User: The target is hydroxymyristoyl-ACP dehydratase from Streptomycetaceae.

Target sequence: MSAVDLLPGAEVVSLDAGTIHTRITIDPSAPVFAGHYPHFPLLPGVFTLDAVDHAVRLHAEQTDGARTELAEVRSVRFAAPVFPGDVLTVECTVKRGDDGERDVRVRCRTDRDKASTLRLRYRDAA

Starting minibinder: MDKEFEKLIKKYGKYFPFSKEELELLNKLFIKYKRAFDKYKGKEREKAILKVLFGFAFLLAFN

Structure prediction before any mutation:
């Protein structure tokens, strides 16, 4: 069971041929915060990646009937924290290449700030 | 527990007082995504994984 399964499932705000926008409320009682940093309980970056992975896989399924998998983290920037109780907004722009590859650009934010950006490469399963 | 994850936690874990439950979740996610970093080698792989694993907290701890 992934960390996304422990956070409420992503709410799809919008989805079209080249984009997906999801929203996840970060439950303050989630197990990820049980032994948190003494002064700043922050969402670890890999949970943000897991939320993004869920969105991209949903987009591929819904638009192409395809199963896709993360092949490469090309870049990532974490510019602001995500706190318990925040709503994490994930906005993905998906460009399909030849041979079942997908180039994905991601912007993640909360109500207080731009939290992170990611550039990912996905590869569709056979 | 993944051996590579265990090494990272032994090396850097003192900066992050994770509970057993947190470590189990982080280990599961590390296993899920570690192959996405296979094009990175040595220290660059370690840096890329730590950045993603911890996110903004990495900046607070190591910069």
């Amino acid at each position: 069971m992934s960390a996304v399964d422990l956070l409420p499932g992503a709410e799809v705000v919008s989805l079209d041929a080249g984009t997906i926008h999801t929203r996840i409320t970060i439950d303050p009682s989630a197990p990820v915060f049980a032994g948190h940093y003494p002064h700043f309980p922050l969402l670890p970056g890999v949970f943000t990646l897991d939320a993004v992975d869920h969105a991209v896989r949903l987009h591929a399924e819904q638009t192409d009937g395809a199963r896709t998998e993360l092949a490469e983290v090309r870049s990532v920037r974490f510019a602001a924290p995500v706190f318990p109780g925040d709503v994490l907004t994930v906005e993905c722009t998906v460009k399909r290449g030849d041979d079942g590859e997908r180039d994905v650009r991601v912007r993640c934010r909360t109500d207080r700030d731009k939290a992170s950006t990611l550039r990912l490469r996905y590869r569709d399963a056979a | 527990m993944d051996k590579e994850f265990e090494k990272l936690i032994k090396k850097y874990g003192k900066y992050f007082p994770f509970s057993k439950e947190e470590l189990e979740l982080l280990n599961k996610l590390f296993i899920k995504y570690k192959r996405a970093f296979d094009k990175y080698k040595g220290k660059e792989r370690e840096k890329a994984i730590l950045k993603v694993l911890f996110g903004f907290a990495f900046l607070l701890a190591f910069n």

Model: Every structure and outcome here is a computed prediction, with no binding measurement behind it.

User: The first variant is K32T/A36K. Binder Lys32 forms salt bridges with target Asp50 and Asp53, while Ala36 rests against target Leu70 and Glu72 and shares a backbone hydrogen bond with Val73. Is this bad news for binding?

Model: Yes, the prediction is very bad news, so the starting design remains the current lead. The variant cannot be placed reliably on the target, which leaves its contacts unknown. Lost charge pairing or crowding at position 36 could be responsible.

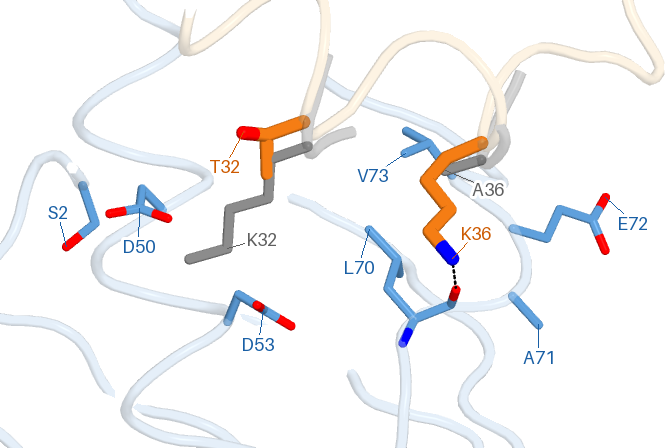
K32T/A36K near target Asp50, Asp53, Leu70, Glu72 and Val73, with old side chains gray, new ones orange and target residues blue. Here and below, any dashes link polar atoms that lie close in one sampled model; the discussion ignores those that don't recur across predictions.

User: Binder Glu22 touches target Val32 and hydrogen-bonds to the His36 backbone, and binder Leu26 lies against target Pro44. Is E22Q/L26I a gain or a loss?

Model: A predicted gain, and it becomes the current lead. Gln22 hydrogen-bonds to the backbone of target Val32, and Ile26 reaches target Val46 as well as Pro44. Binder Phe18 also meets Pro44, though binder Phe56 leaves target Phe78. Fuller coverage of this nonpolar patch may help, but neither mutation can be credited alone.

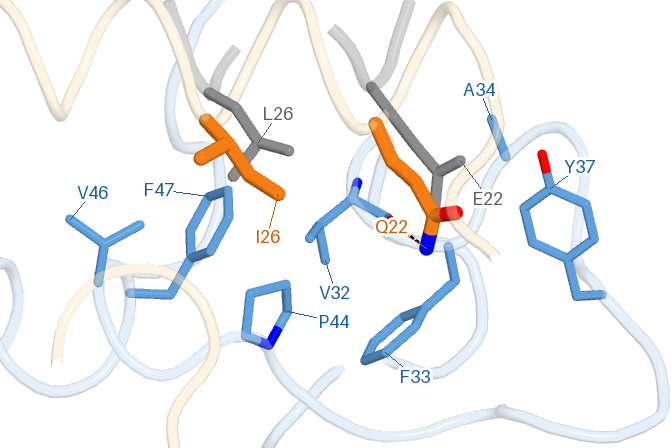
E22Q/L26I beside target Val32, Pro44 and Val46.

User: Phe37, in the binder's second helix, leans on target Val73. Does F37I weaken the interaction?

Model: Yes, it weakens the modelled interaction. Ile37 still touches Val73, but binder Tyr40 loses its hydrogen bonds to the target backbone at Val73 and Arg74, and binder Val52 leaves target Leu49. New contacts with target Phe78 do not compensate. The ring may brace the neighboring binder loop against the target's strand.

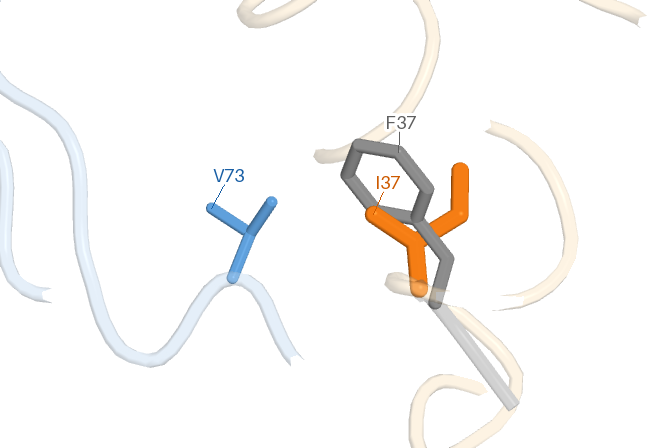
F37I beside target Val73.

User: Lys39, in that binder loop, forms a salt bridge with target Glu72. Does binding get worse or better with K39S?

Model: Most likely neither, by the prediction, so the current lead keeps lysine. Ser39 hydrogen-bonds to Glu72, which suggests that a neutral polar contact can stand in for the charge pair.

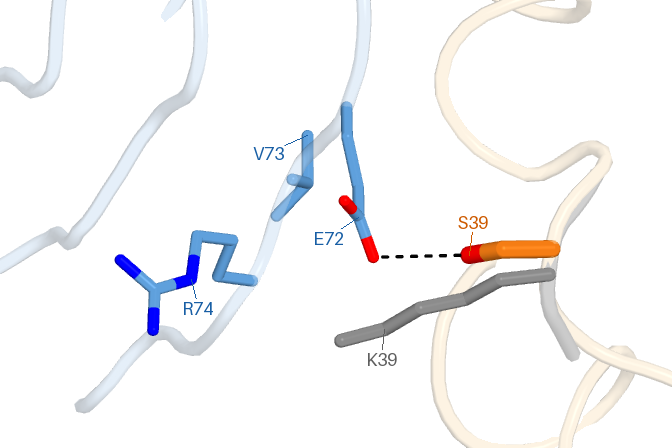
K39S near target Glu72, Val73 and Arg74.

User: I need a binder at least as good as the current lead. Lys51 and Val52, in its third helix, both touch target Val76. Val52 also meets target Leu49 and shares a backbone hydrogen bond with Val46. Does K51P/V52P clear that bar?

Model: No, it is predicted to fall short. Pro51 only grazes target Phe78, and Pro52 keeps Val46 and Val76 but loses Leu49. Binder Tyr40 loses its hydrogen bonds, and binder Phe18 leaves target Pro44. Proline lacks the amide hydrogen a helix relies on, so two together may distort this segment.

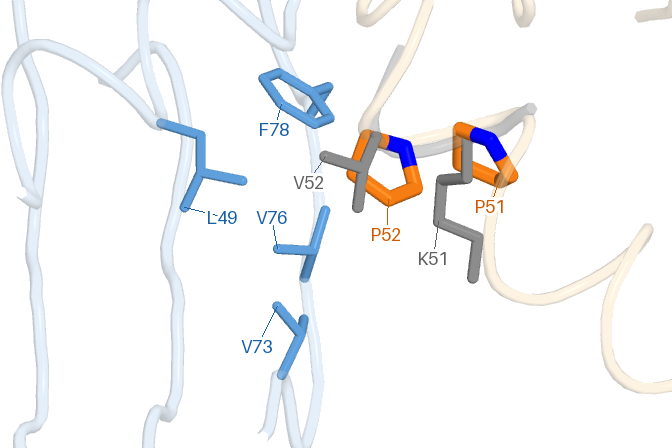
K51P/V52P near target Leu49, Val73, Val76 and Phe78.

User: Binder Lys28 only brushes target Met1, and binder Phe54 lightly touches target Pro44 and Gly45. Is K28T/F54Q bad news?

Model: Yes, it is bad news for predicted binding. Both new residues keep those faint contacts, but binder Leu53 loses its backbone hydrogen bonds to target Gly45 and Val46, despite added packing nearby. Phe54 may help position that backbone, although Thr28 could also contribute to the loss.

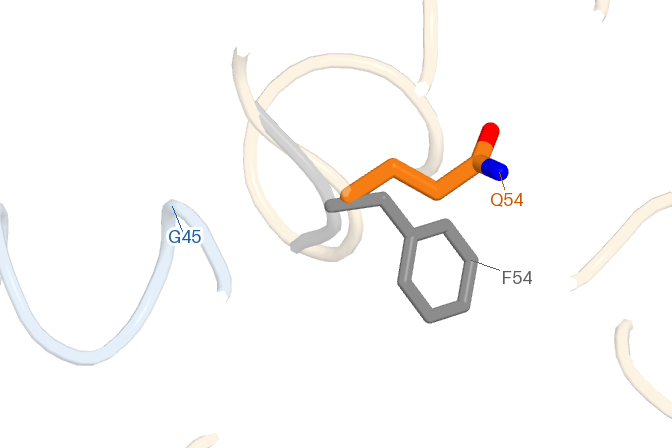
F54Q beside target Gly45.

User: Ser19, in a binder loop, hydrogen-bonds to the backbone of target Ala34 and touches Gly35. Is S19A a gain or a loss?

Model: Seemingly a wash in the model, and it is not kept. Ala19 stays against Gly35 without the hydrogen bond, so the hydroxyl probably adds little.

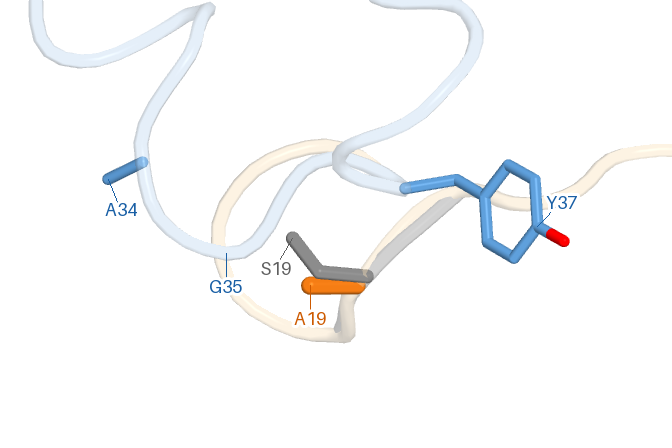
S19A near target Ala34, Gly35 and Tyr37.

User: Leu59, in the binder's fourth helix, scarcely reaches target Phe78. Does L59N weaken the interaction?

Model: No, the predicted interaction tightens, and L59N joins the current lead. Asn59 hydrogen-bonds to the Phe78 backbone, and binder Phe56 regains contact with that residue. An amide can pair with a strand's exposed backbone where a leucine side chain cannot, which plausibly explains the gain.

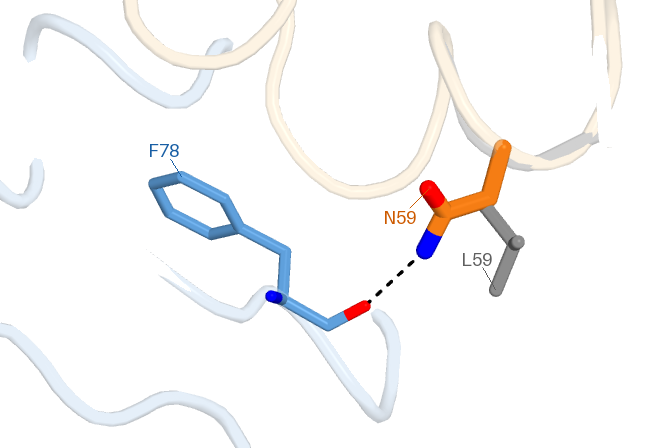
L59N beside target Phe78.

User: Binder Ser19 now just grazes target Ala34, while binder Phe56 lies across target Phe78, Ala79, Ala80 and Pro81. Is binding worse or better with S19T/F56P?

Model: Far worse, according to the prediction. Thr19 meets target His36, and Pro56 loses Ala79. Other contacts rearrange, and binder Leu53 loses its backbone hydrogen bond to target Val46. Proline may disturb the fourth helix, though its effect is not separated from that of Thr19.

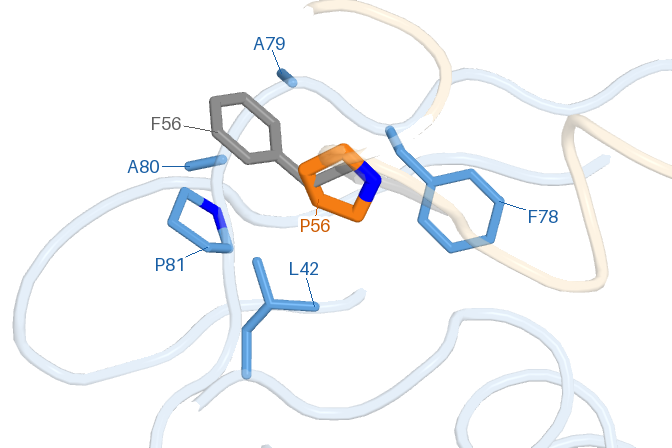
F56P near target Phe78, Ala79, Ala80 and Pro81.

User: Binder Ile26 covers target Pro44 and Val46, and binder Lys51 rests on target Val76. Does I26Y/K51V at least match the current lead?

Model: No, its computed binding falls far short. Tyr26 keeps only Pro44, Val51 shifts to target Phe78, and binder Leu25 trades target Pro31 for Ala3. Tyrosine may be too bulky for this spot, or valine too short to cover Val76.

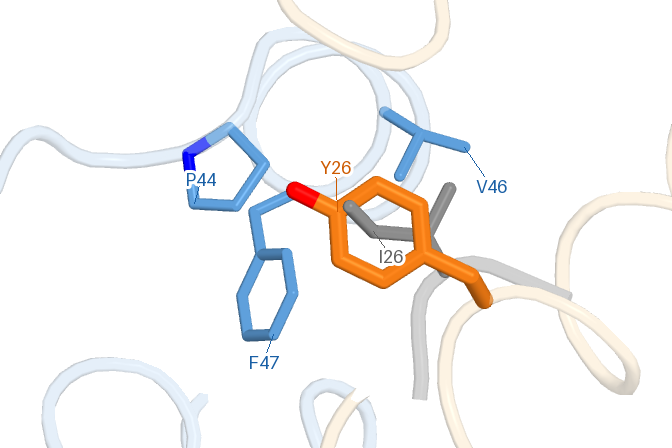
I26Y near target Pro44, Val46 and Phe47.

User: Binder Phe18 contacts target Pro44, and its neighbor Ser19 skims target Ala34. Is F18W/S19Y bad news?

Model: No, the prediction is neither good nor bad, and the current lead stands. Trp18 moves to target Tyr37 and Phe40, while Tyr19 covers target Leu42 and Pro44 and hydrogen-bonds to the Leu42 backbone. Binder Ile26 loses target Val46, so the larger rings may simply exchange one fit for another.

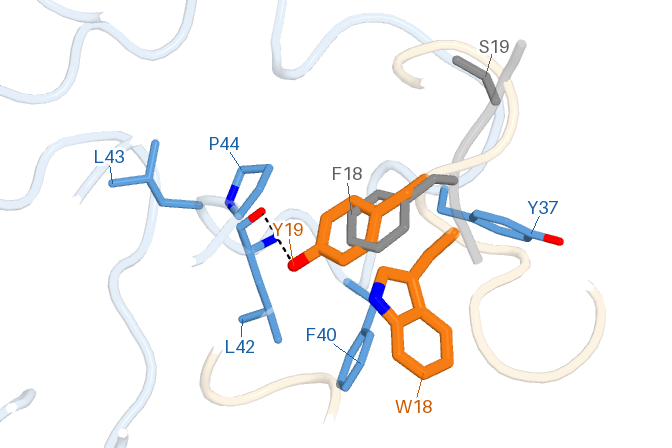
F18W/S19Y near target Tyr37, Phe40, Leu42 and Pro44, with the old binder laid onto the new pose.

User: Binder Lys39 pairs with target Glu72, and binder Phe56 spans target Phe78 to Pro81. Is K39T/F56I a gain or a loss?

Model: A predicted loss. Thr39 hydrogen-bonds to Glu72 and Ile56 keeps the same partners, but binder Lys32 loses its salt bridge to target Asp53. Since serine is tolerated at position 39, suspicion leans toward isoleucine, whose branching near the backbone may suit the helix poorly.

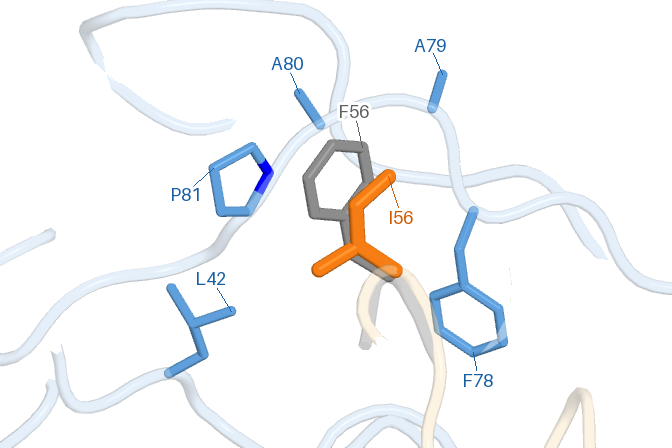
F56I near target Phe78, Ala79, Ala80 and Pro81.

User: Binder Leu29 nestles against target Val46, Phe47 and Asp50, with binder Phe56 still along target Phe78 to Pro81. Does L29Y/F56V weaken the interaction?

Model: Yes, it greatly weakens the modelled interaction. Tyr29 keeps its partners and adds target Ser2, Ala3 and Leu6, hydrogen-bonding to the backbone of the first two, while Val56 loses Ala79. The added contacts do not explain the drop. Crowding at position 29 or another beta-branched residue at 56 might.

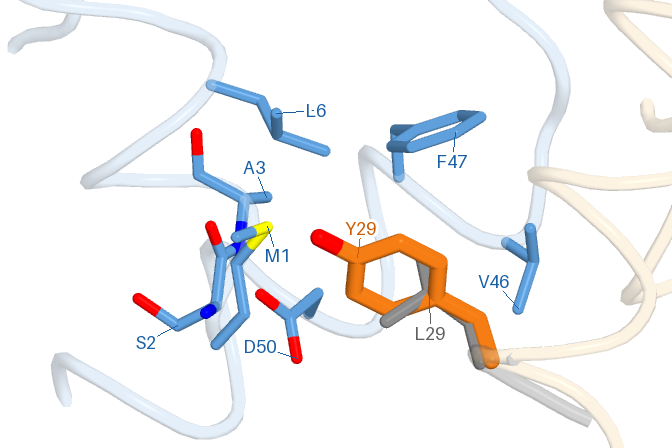
L29Y among target Ser2, Ala3, Leu6, Val46, Phe47 and Asp50.

User: Ala57, in the binder's fourth helix, makes only glancing contact with target Leu42. Is binding worse or better with A57G?

Model: Most likely worse, the model suggests. Gly57 has no lasting target contact, though binder Ser19 gains a hydrogen bond to the backbone of target Ala34. With so little contact at stake, the likelier cost is that flexible glycine loosens the helix.

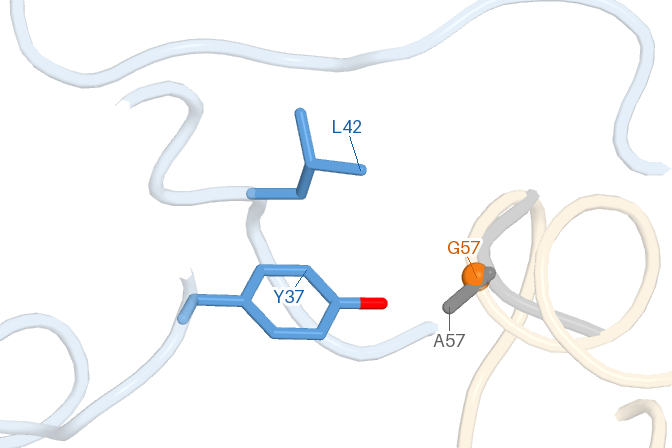
A57G near target Tyr37 and Leu42.

User: Binder Pro17 sits against target Phe40, and binder Lys32 bridges target Asp50 and Asp53. Does P17V/K32Q clear the bar set by the current lead?

Model: No, it is expected to fall far short. Val17 only brushes target Gly35 and His36, and Gln32 hardly reaches the aspartates. Both variants that remove Lys32 fare very badly, which points to a need for its positive charge, although each carries a second mutation.

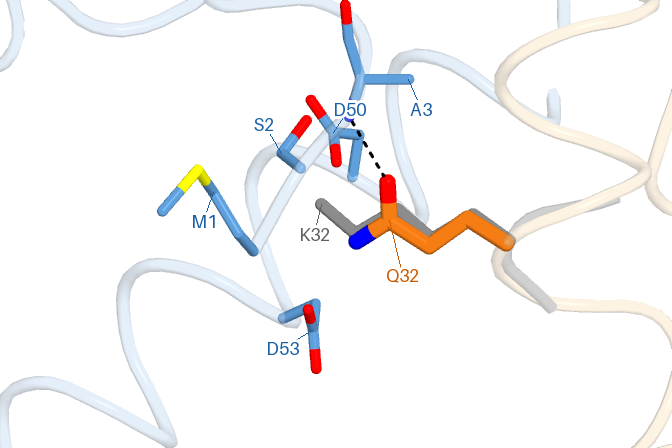
K32Q near target Ser2, Asp50 and Asp53.

User: Binder Phe18 rests on target Pro44, while Ala48, in the binder's third helix, has no consistent partner. Is F18Y/A48M bad news?

Model: No, it is good news for predicted binding, and both mutations enter the current lead. Tyr18 touches target Phe40 as well as Pro44, and Met48 lightly meets target Val73, Arg74 and Val76. Broader coverage of the loop, a longer reach toward the strand, or both may account for it.

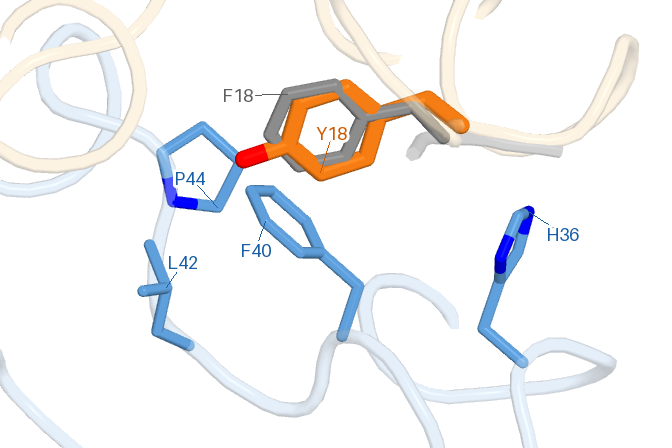
F18Y near target His36, Phe40, Leu42 and Pro44.

User: Leu25, in the binder's second helix, lies against target Pro31 and Val32. Is L25Y a gain or a loss?

Model: Seemingly neither in the prediction, so leucine stays. Tyr25 keeps Pro31 and swaps Val32 for target Leu6, apparently an even trade of nonpolar contacts.

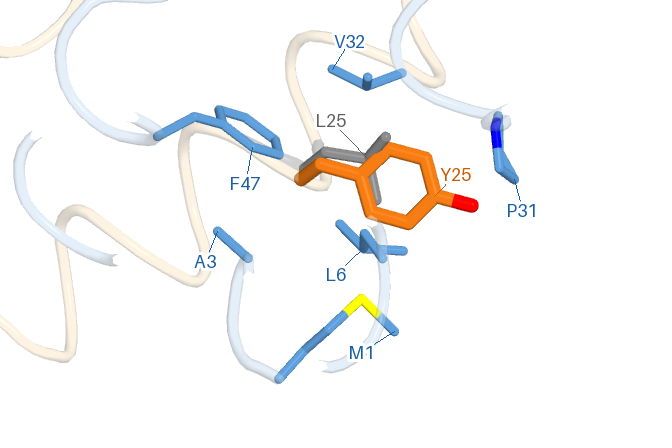
L25Y near target Leu6, Pro31 and Val32.

User: Binder Lys39 still pairs with target Glu72, and binder Phe56 covers target Phe78 to Pro81. Does K39S/F56E weaken the interaction?

Model: No, the computed interaction is essentially unaffected, and the current lead stands. Ser39 hydrogen-bonds to Glu72, and Glu56 touches only Ala80 and Pro81. The ring therefore seems dispensable. Glutamate suits a helix better than proline, isoleucine or valine, so backbone shape may matter most here.

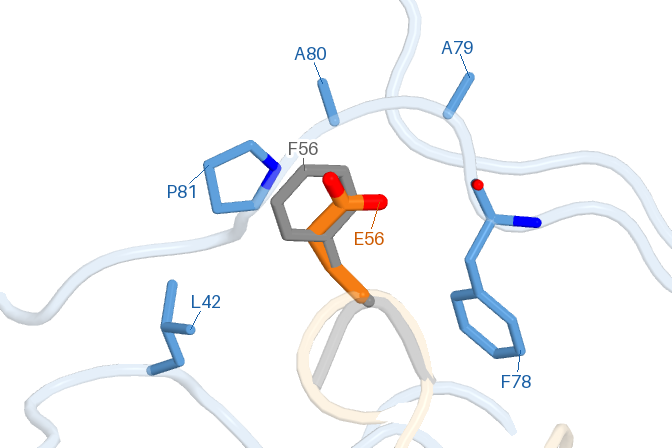
F56E near target Phe78, Ala79, Ala80 and Pro81.

User: Binder Leu29 contacts target Val46, Phe47 and Asp50, and binder Leu60 skims target Phe40 and Leu42. Is binding worse or better with L29F/L60Y?

Model: Worse, as modelled. Phe29 adds target Met1, Ser2 and Leu6, Tyr60 finds no stable partner, and binder Tyr18 loses target Phe40. A ring at position 29 may again shift the fit, though Tyr60 could share the blame.

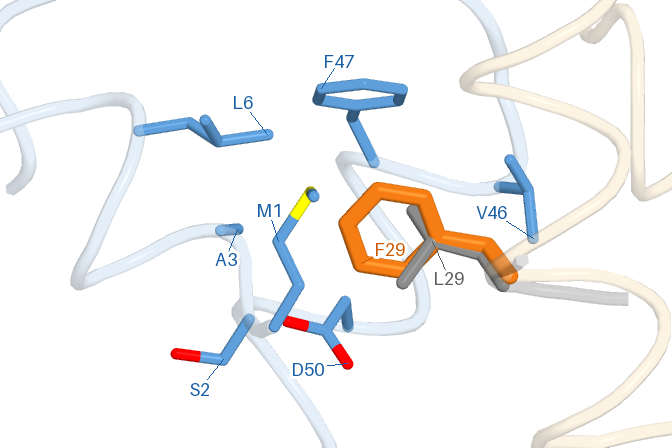
L29F among target Met1, Ser2, Leu6, Val46, Phe47 and Asp50.

User: Which design is best overall?

Model: The current lead, F18Y/E22Q/L26I/A48M/L59N. It is predicted to bind far better than the start, and its interface is modelled with confidence.

Final sequence: MDKEFEKLIKKYGKYFPYSKEQLELINKLFIKYKRAFDKYKGKEREKMILKVLFGFAFNLAFN

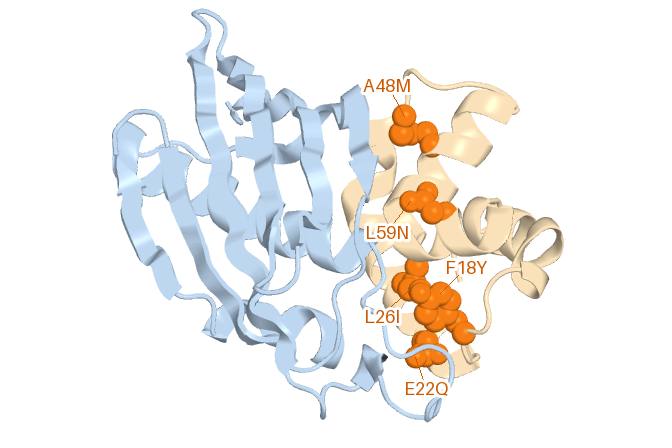
The final complex, with the target pale blue, the binder pale orange and side chains that differ from the start as orange spheres.

User: What does this target want from a binder?

Model: The predictions favor a second helix that combines charge pairing with compact nonpolar packing. Binder Lys32 and Tyr33 engage target Asp50 and Asp53, while binder Ile26 and Leu29 cover target Pro44, Val46 and Phe47. Binder Ala36 and the Phe37 ring sit against the target strand around Val73.

They also favor hydrogen bonds to the target's backbone: from binder Gln22 to Val32, Tyr40 to Val73 and Arg74, Asn59 to Phe78, and the main chain of binder Val52 and Leu53 to the Gly45 and Val46 segment. Binder Tyr18 and Met48 help as a pair, while binder positions 19, 25 and 39 tolerate some variety.

On the binder, the predictions argue against losing the charge at 32, placing rings at 26 or 29, replacing the ring at 37 with isoleucine, beta-branching at 56, and introducing proline or glycine into the third and fourth helices. Apart from F37I and A57G, these warnings rest on paired mutations and are less certain. Extra contacts alone do not reliably improve predicted binding.